# Designing a minibinder against a NinX family protein

How can a small protein satisfy an exposed strand edge, cover the hydrophobic side chains beside it and accommodate the charges around them? That is the problem posed by this site on a NinX family phage protein from Burkholderia. All structures and binding changes here are computed by a model that evaluates predicted interfaces, and none is measured.

Target sequence: MKVGELSGALLDYWVCKGEGLNVIVAMRENCGDTEPSCLEVNDRGVRILRHMPSTTWAEGGPIIDRVPFGIFERVDGEWAAGIYRPQAGMRDLCIAYQTGETLLIAAMRAYVASKFGDEVPDEE

Starting binder, 64 residues: MEFILRDRGNEYRLRLISETSIADVNYEELFEKLAEALEEQPNGVVTVTVEGKTFRFESERLPQ

Computed backbone of the complex, before any changes:
């Protein structure tokens, strides 16, 4: 699957994999959810935390602050975010550049691409 | 923190110079307010307030 197509829980999953967390994508029980969630599991397999970095600024903002994003752009009702090489003297040297309907989605896609490249395994 | 903000065909280099972290605010609102302020004063120091927090940036409009 192309990273530019990731959204929702699957995007959150790959962001968390990039952070080194042990996560799964599953439906939460008895919550009324219509979509899967990205869930962290501990070393005993217990689901301990839901992560939503692509939709929650409190979770995604710290990643954006720590990662060397070099450019943010508003593009025709969407956003774009780019990560430059750590010492790039030229703005055109992105190691990852992604778009999304929100800035958080664009930034999280760029982060995943910086860790895993343009494609990730399809099966969840 | 230093980055380029591109909006409506204008590019600005911005560097955060206040001590306030931007990690816990909505960057979309921050960047919209920055873009508005930069139309008035594209070079120098710009100040914006988001969610009760004040942020100061050094700004430079980049040539096209």
């Amino acid at each position: 699957m192309k990273v530019g197509e990731l959204s929702g829980a699957l995007l959150d999953y790959w962001v968390c994999k990039g952070e080194g967390l042990n996560v799964i994508v599953a439906m939460r029980e008895n919550c009324g959810d219509t979509e899967p969630s990205c869930l962290e599991v501990n070393d005993r397999g217990v689901r301990i935390l839901r992560h939503m970095p692509s939709t929650t600024w409190a979770e995604g903002g710290p990643i954006i602050d720590r990662v060397p994003f070099g450019i943010f752009e508003r593009v025709d009702g969407e956003w774009a975010a780019g990560i430059y090489r750590p010492q790039a003297g030229m703005r055109d040297l992105c190691i990852a550049y992604q778009t999304g309907e929100t800035l958080l989605i664009a930034a999280m896609r760029a982060y995943v691409a910086s860790k895993f490249g343009d494609e990730v395994p399809d099966e969840e | 923190m230093e980055f380029i903000l591109r909006d409506r065909g204008n590019e600005y280099r911005l560097r955060l110079i206040s001590e306030t972290s931007i990690a816990d605010v909505n960057y979309e609102e921050l960047f919209e307010k920055l873009a508005e302020a930069l139309e008035e004063q594209p070079n120098g120091v710009v100040t914006v307030t988001v969610e009760g927090k004040t942020f100061r940036f050094e700004s430079e409009r980049l040539p096209q």

In what follows, residues numbered 57 or higher are the target's, and lower numbers are the binder's. The binder's first strand pairs with the target backbone at Gly70, Phe72 and Arg74. A binder loop passes Asp65, and the first helix faces Trp57, Trp79 and Leu103. Each variant is made from the best design so far, the incumbent, and compared with it.

## The aromatic face of the helix

Y27F edits a helix tyrosine that rests against Trp57, Ile64 and Leu103. The variant is a better predicted binder and becomes the incumbent. Phe27 trades Ile64 for Phe72, while Ile22 settles against Ile64 and Asp65. Removing the hydroxyl probably suits these nonpolar surroundings.

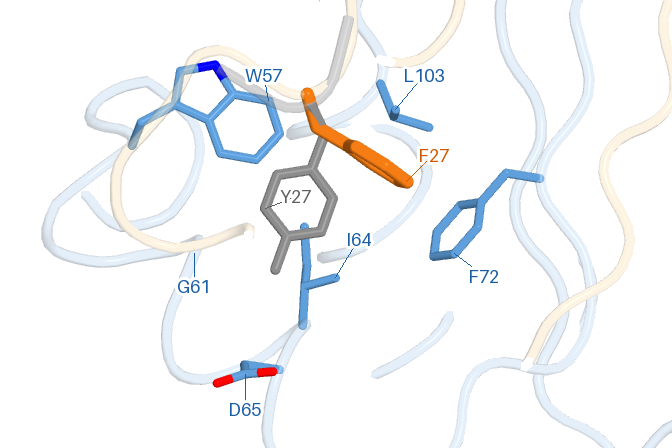
Y27F, with the old side chain in gray, the new one in orange and target residues, including Trp57, Phe72 and Leu103, in blue. Throughout, dashed lines are the polar contacts of just the one model drawn; only those that persist from model to model count as bonds in the text.

F31W enlarges a helix ring that contacts Phe72, Glu73, Arg74 and Trp79. Predicted binding is essentially unchanged, and the incumbent stays. Trp31 meets the same residues, so its extra bulk seems to add little.

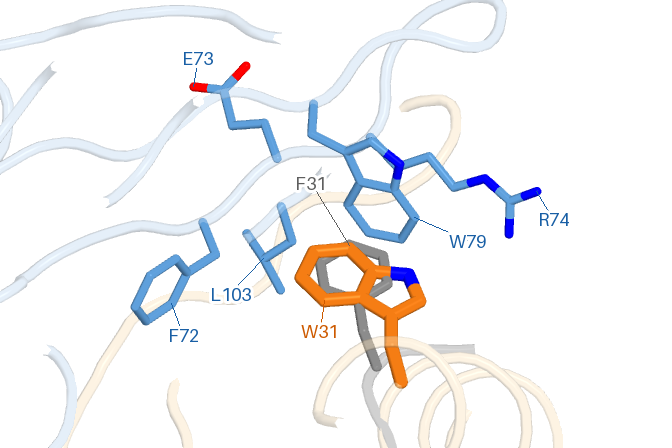
F31W among target Phe72, Glu73, Arg74 and Trp79.

## The loops and the paired strand

N26D changes a loop residue that grazes Trp57, and P42S changes one with no stable target contact. The variant is level by the score and is not kept. Asp26 lies against Trp57 and hydrogen-bonds to it, a reminder that an added contact need not improve a design.

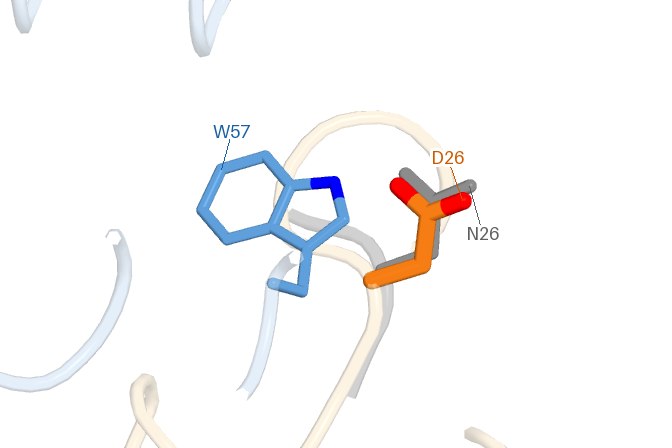
N26D beside target Trp57.

E2H and R6L edit the first strand, where Glu2 skims Phe69 and Arg91, and Arg6 forms a salt bridge with Glu73. The result is a predicted loss. Leu6 preserves the backbone hydrogen bonds to Phe72 and Arg74 but cannot pair charges with Glu73. That is the likely cost, though His2 may contribute.

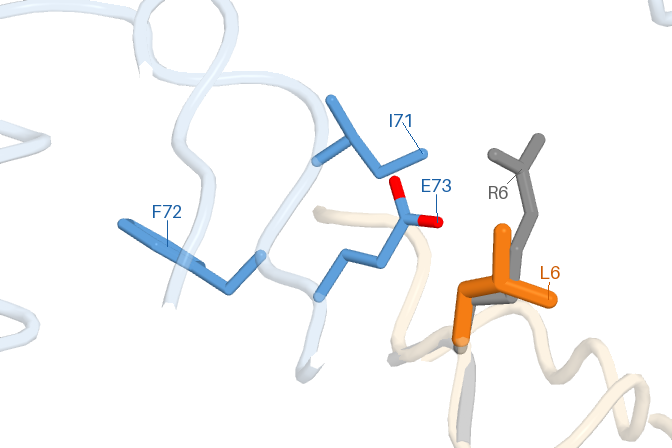
R6L alongside target Ile71, Phe72 and Glu73.

A23T replaces a loop alanine lying against Gly61 and Pro62. The edit is expected to hurt. Thr23 keeps those neighbors and also reaches Asp65, so the contacts do not explain the result.

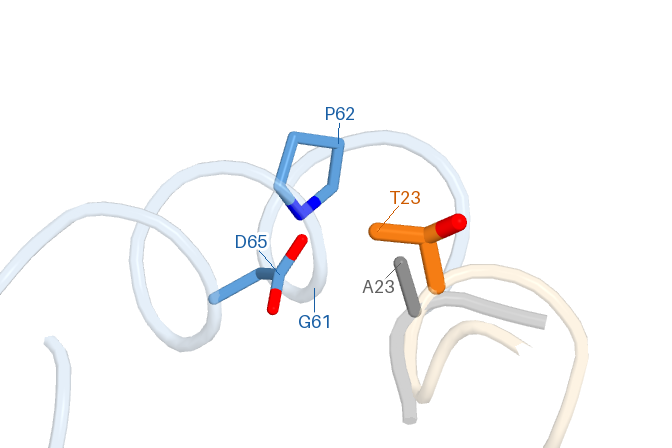
A23T near target Gly61, Pro62 and Asp65.

## The flanks of the interface

E2N alters the lightly engaged Glu2, while E32M replaces a helix glutamate that is salt-bridged to Arg74. The pair is predicted to stabilize the complex, and both edits carry forward. Met32 packs against Arg74 and Trp79, Phe31 reaches Leu103, and Asn26 hydrogen-bonds to Trp57. Nonpolar packing may be worth more here than the salt bridge, although Asn2, which only brushes Phe69, could share the credit.

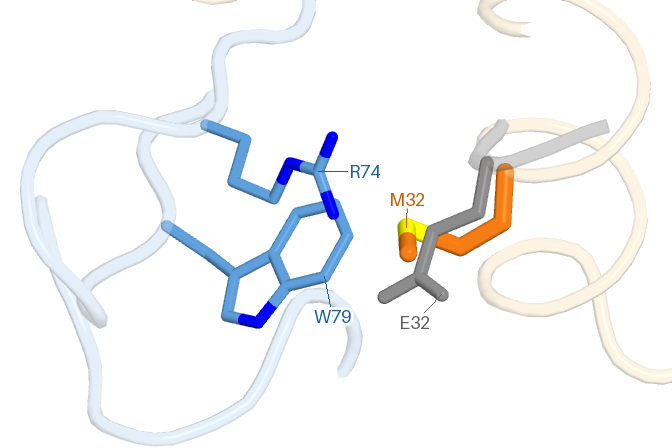
E32M next to target Arg74 and Trp79.

L5I edits a strand residue in slight contact with Phe72, and I22M a loop residue seated on Ile64 and Asp65. This variant is inferior by the score. Ile5 remains marginal, Met22 only grazes Asp65, and Ser21 loses its hydrogen bond to Asp65. Flexible methionine may anchor the loop less well than branched isoleucine.

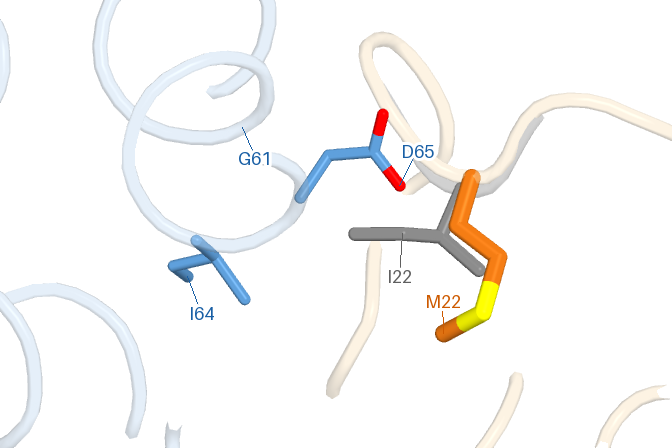
I22M with target Gly61, Ile64 and Asp65.

## The strand edge and the start of the helix

F3Q replaces the strand ring covering Gly70 and Phe72, and N26W replaces the asparagine bonded to Trp57. The predicted loss is large. The binder cannot be placed reliably, leaving no new contacts to interpret. Lost aromatic packing, excess bulk in the loop or both could be responsible.

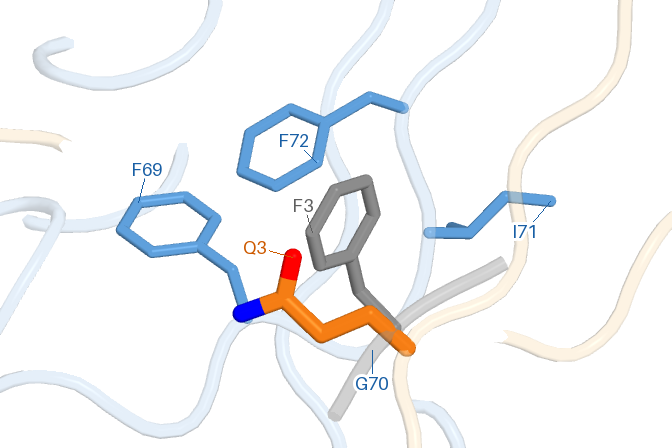
F3Q by target Phe69, Gly70, Ile71 and Phe72.

F3L and N26S revisit those contacts with Gly70, Phe72 and Trp57. The variant is a much poorer predicted binder. Leu3 touches Phe72 but misses Gly70, and Ser26 loses the hydrogen bond. Glycine leaves backbone exposed, which a flat ring may cover better than leucine, but the two edits' effects cannot be separated.

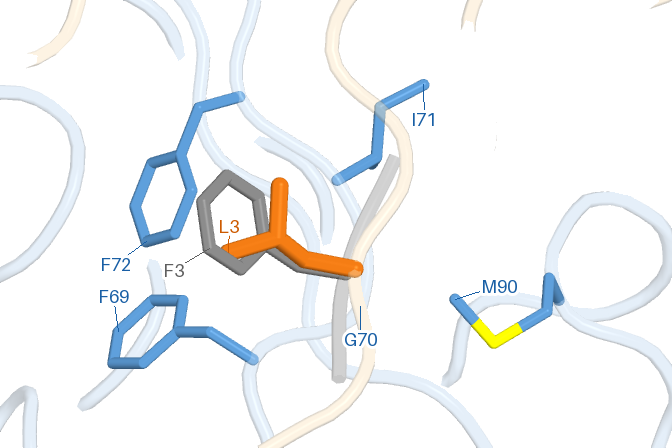
F3L with target Gly70, Phe72 and their neighbors.

I22R and A23K put positive charges where the loop leans on Pro62, Ile64 and Asp65. The outcome is a predicted tie, and the incumbent stays. Arg22 forms a salt bridge with Asp65, Lys23 finds no lasting partner, and Phe27 leaves Phe72 and Leu103. The charge pair may roughly repay the lost packing.

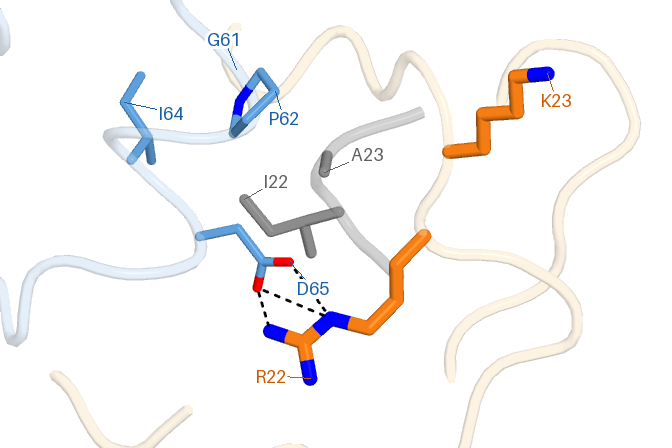
I22R and A23K near target Pro62, Ile64 and Asp65.

N2R changes a residue at the fringe of Phe69, and F27W enlarges the ring now nestled among Trp57, Ile64, Phe72 and Leu103. Together they are predicted to destabilize the complex greatly. Arg2 stays peripheral, Trp27 loses Leu103, and Ser21 and Ile22 release the target. The indole may be too large, displacing the adjacent loop.

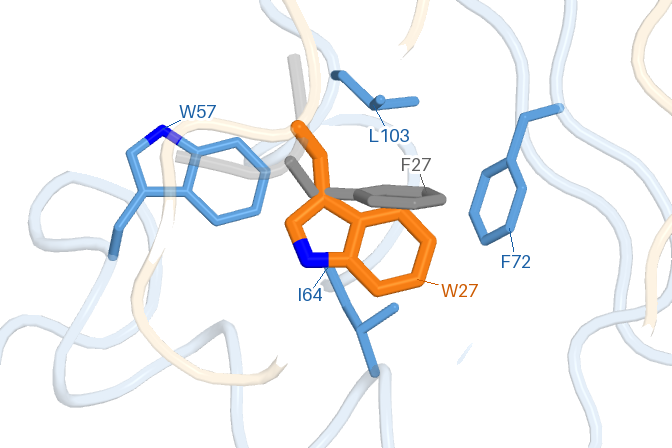
F27W among target Trp57, Ile64, Phe72 and Leu103.

F3I swaps the ring over Gly70 and Phe72, while E28I replaces a helix glutamate that contacts Trp79 and Leu103 and hydrogen-bonds to the Leu103 backbone. The variant is far inferior by the score. Ile3 misses Gly70, and Ile28 keeps the packing but has no polar group for the bond. Either loss could matter.

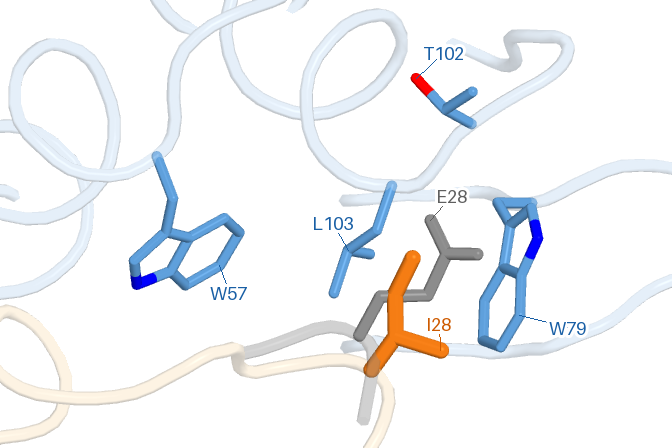
E28I beside target Trp57, Trp79, Thr102 and Leu103.

F3M changes the same ring, together with R8V at a loop arginine close to the like charge of Arg74. The pair is expected to hurt considerably. Met3 retains only Phe72, and Val8 scarcely meets Arg74. Removing repulsion should be favorable, so suspicion falls on uncovering Gly70, though valine might also disturb its loop.

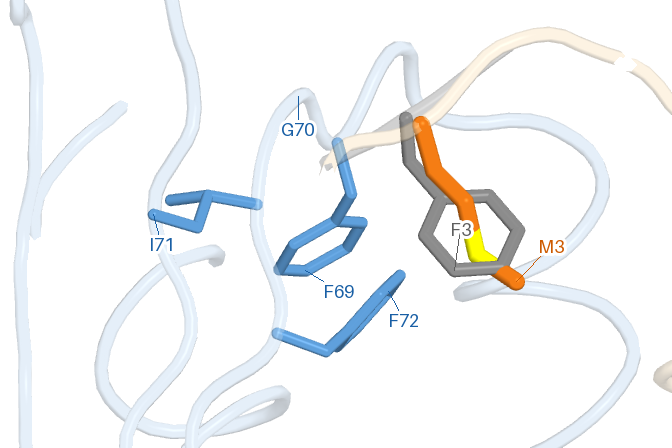
F3M by target Phe69, Gly70, Ile71 and Phe72.

## The helix and its preceding loop

M1W edits the terminal residue resting on Phe72, and F31Y adds a hydroxyl to the ring contacting Phe72, Glu73, Arg74, Trp79 and Leu103. A large predicted loss follows. Trp1 and Tyr31 gain hydrogen bonds to the backbone of Phe69 and Arg74, respectively, but Tyr31 loses Leu103 and the loop's contacts thin out. The new bonds may come at the expense of overall fit.

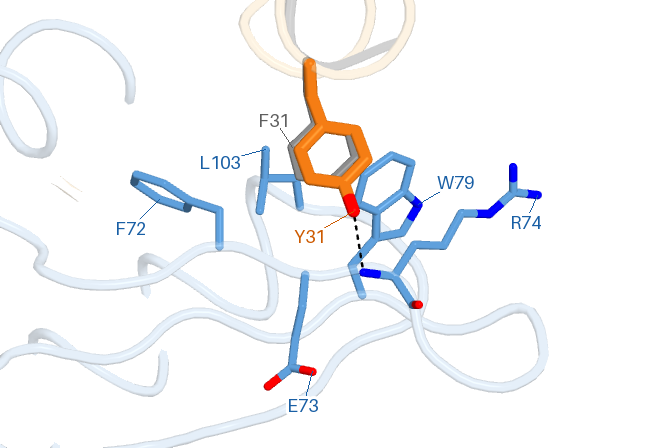
F31Y among target Phe72, Arg74, Trp79 and Leu103.

E28D shortens the side chain bonded to the Leu103 backbone, and F31D substitutes an acid for the ring between Phe72 and Trp79. This is a far poorer predicted binder, and its position on the target is uncertain. Burying a carboxylate among hydrophobic groups is probably costly, and Asp28 may also fall short of its partner.

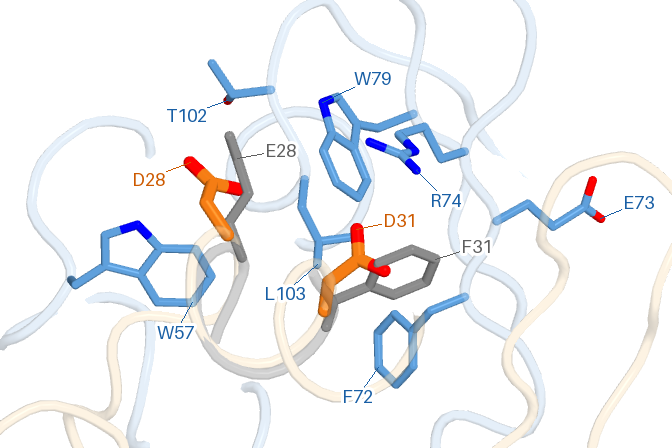
F31D and E28D, laid onto the earlier design's pose, with target Phe72, Trp79 and Leu103.

S21G and N26Q alter loop residues that hydrogen-bond to Asp65 and Trp57, respectively. The combination is predicted to destabilize the complex markedly. Gln26 keeps its bond, but Gly21 loses the one to Asp65, and Phe31 slips off Leu103. The missing hydroxyl, a looser loop or the longer amide could each contribute.

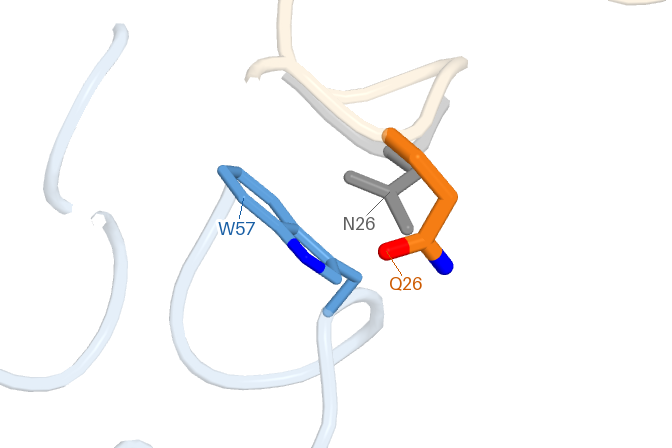
N26Q beside target Trp57.

F31W returns, now in an incumbent carrying Asn2 and Met32, where Phe31 touches Leu103 as well as its earlier partners. This time the predicted loss is large. Trp31 keeps those partners but misses Leu103. The edit may have been neutral before because that contact was not there to lose, and an edit's value evidently depends on its background.

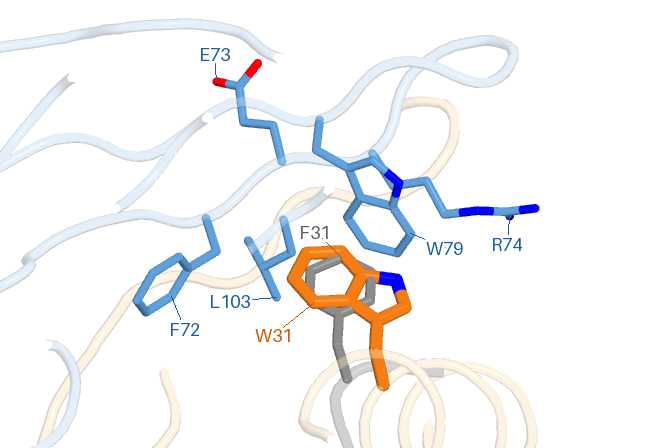
F31W with target Phe72, Arg74, Trp79 and Leu103.

D24G changes a loop residue with no persistent target contact, and E28Q neutralizes the glutamate lying on Trp79 and Leu103. The result is a predicted gain, and both edits are kept. Gln28 preserves the packing and the bond to the Leu103 backbone while adding Trp57. An amide is probably easier to bury than a carboxylate, though Gly24 may also help the loop turn.

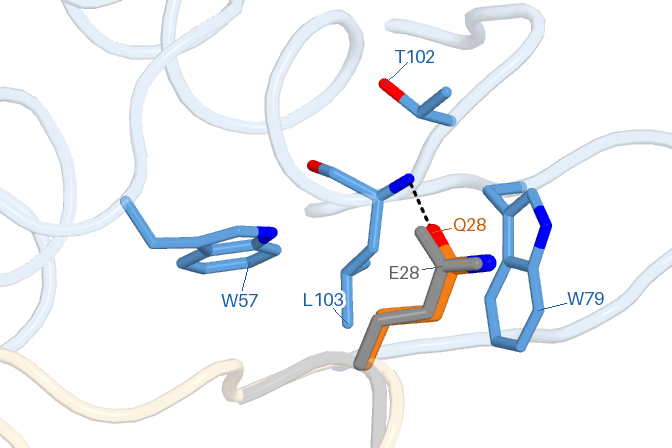
E28Q among target Trp57, Trp79, Thr102 and Leu103.

I22E places an acid where isoleucine meets Ile64 and Asp65. The edit is expected to hurt and is dropped. Glu22 makes no sustained contact, and Ser21 and Ala23 both lose Asp65. Repulsion between the carboxylates plausibly pushes the loop away.

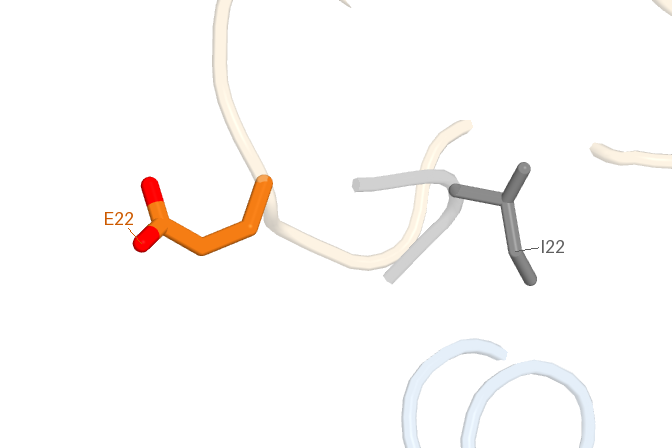
I22E, with the old binder laid onto the new pose and no target residue close enough to draw.

## The whole interface

The best design overall carries E2N, D24G, Y27F, E28Q and E32M. It is far superior to the start by the score, and its interface is predicted with confidence.

Final binder: MNFILRDRGNEYRLRLISETSIAGVNFQELFMKLAEALEEQPNGVVTVTVEGKTFRFESERLPQ

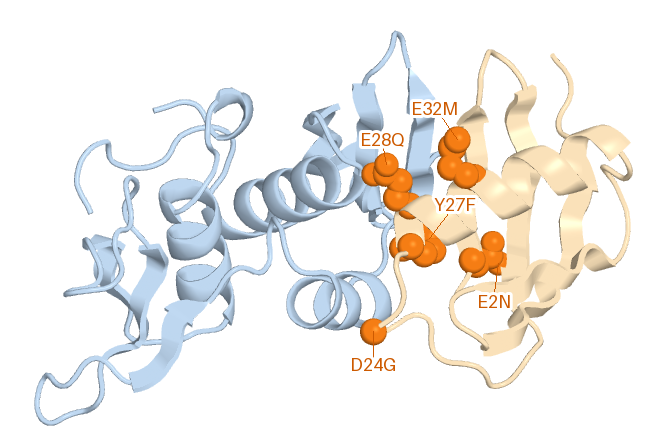
The final complex, with the target in pale blue, the binder in pale orange and side chains that differ from the start as orange spheres.

Along the strand, the predictions favor backbone pairing through binder Ile4 and Arg6, a positive charge at position 6 for target Glu73, and phenylalanine at position 3 to cover target Gly70 and Phe72. Every variant lacking that ring fares far worse, although each carries another edit too.

On the helix, they favor phenylalanines at 27 and 31 against the target's hydrophobic patch. With support from paired edits only, they also favor a neutral amide at 28 that reaches the Leu103 backbone and a nonpolar side chain at 32 beside Trp79. In the loop, they favor Ser21 and Asn26 as hydrogen-bond partners for Asp65 and Trp57, with isoleucine at 22 and alanine at 23, though arginine and lysine together do about as well there.

The predictions argue against hydroxyls or larger rings at 27 and 31, against acids facing Asp65 or the hydrophobic patch, and against new polar contacts bought at the cost of established packing.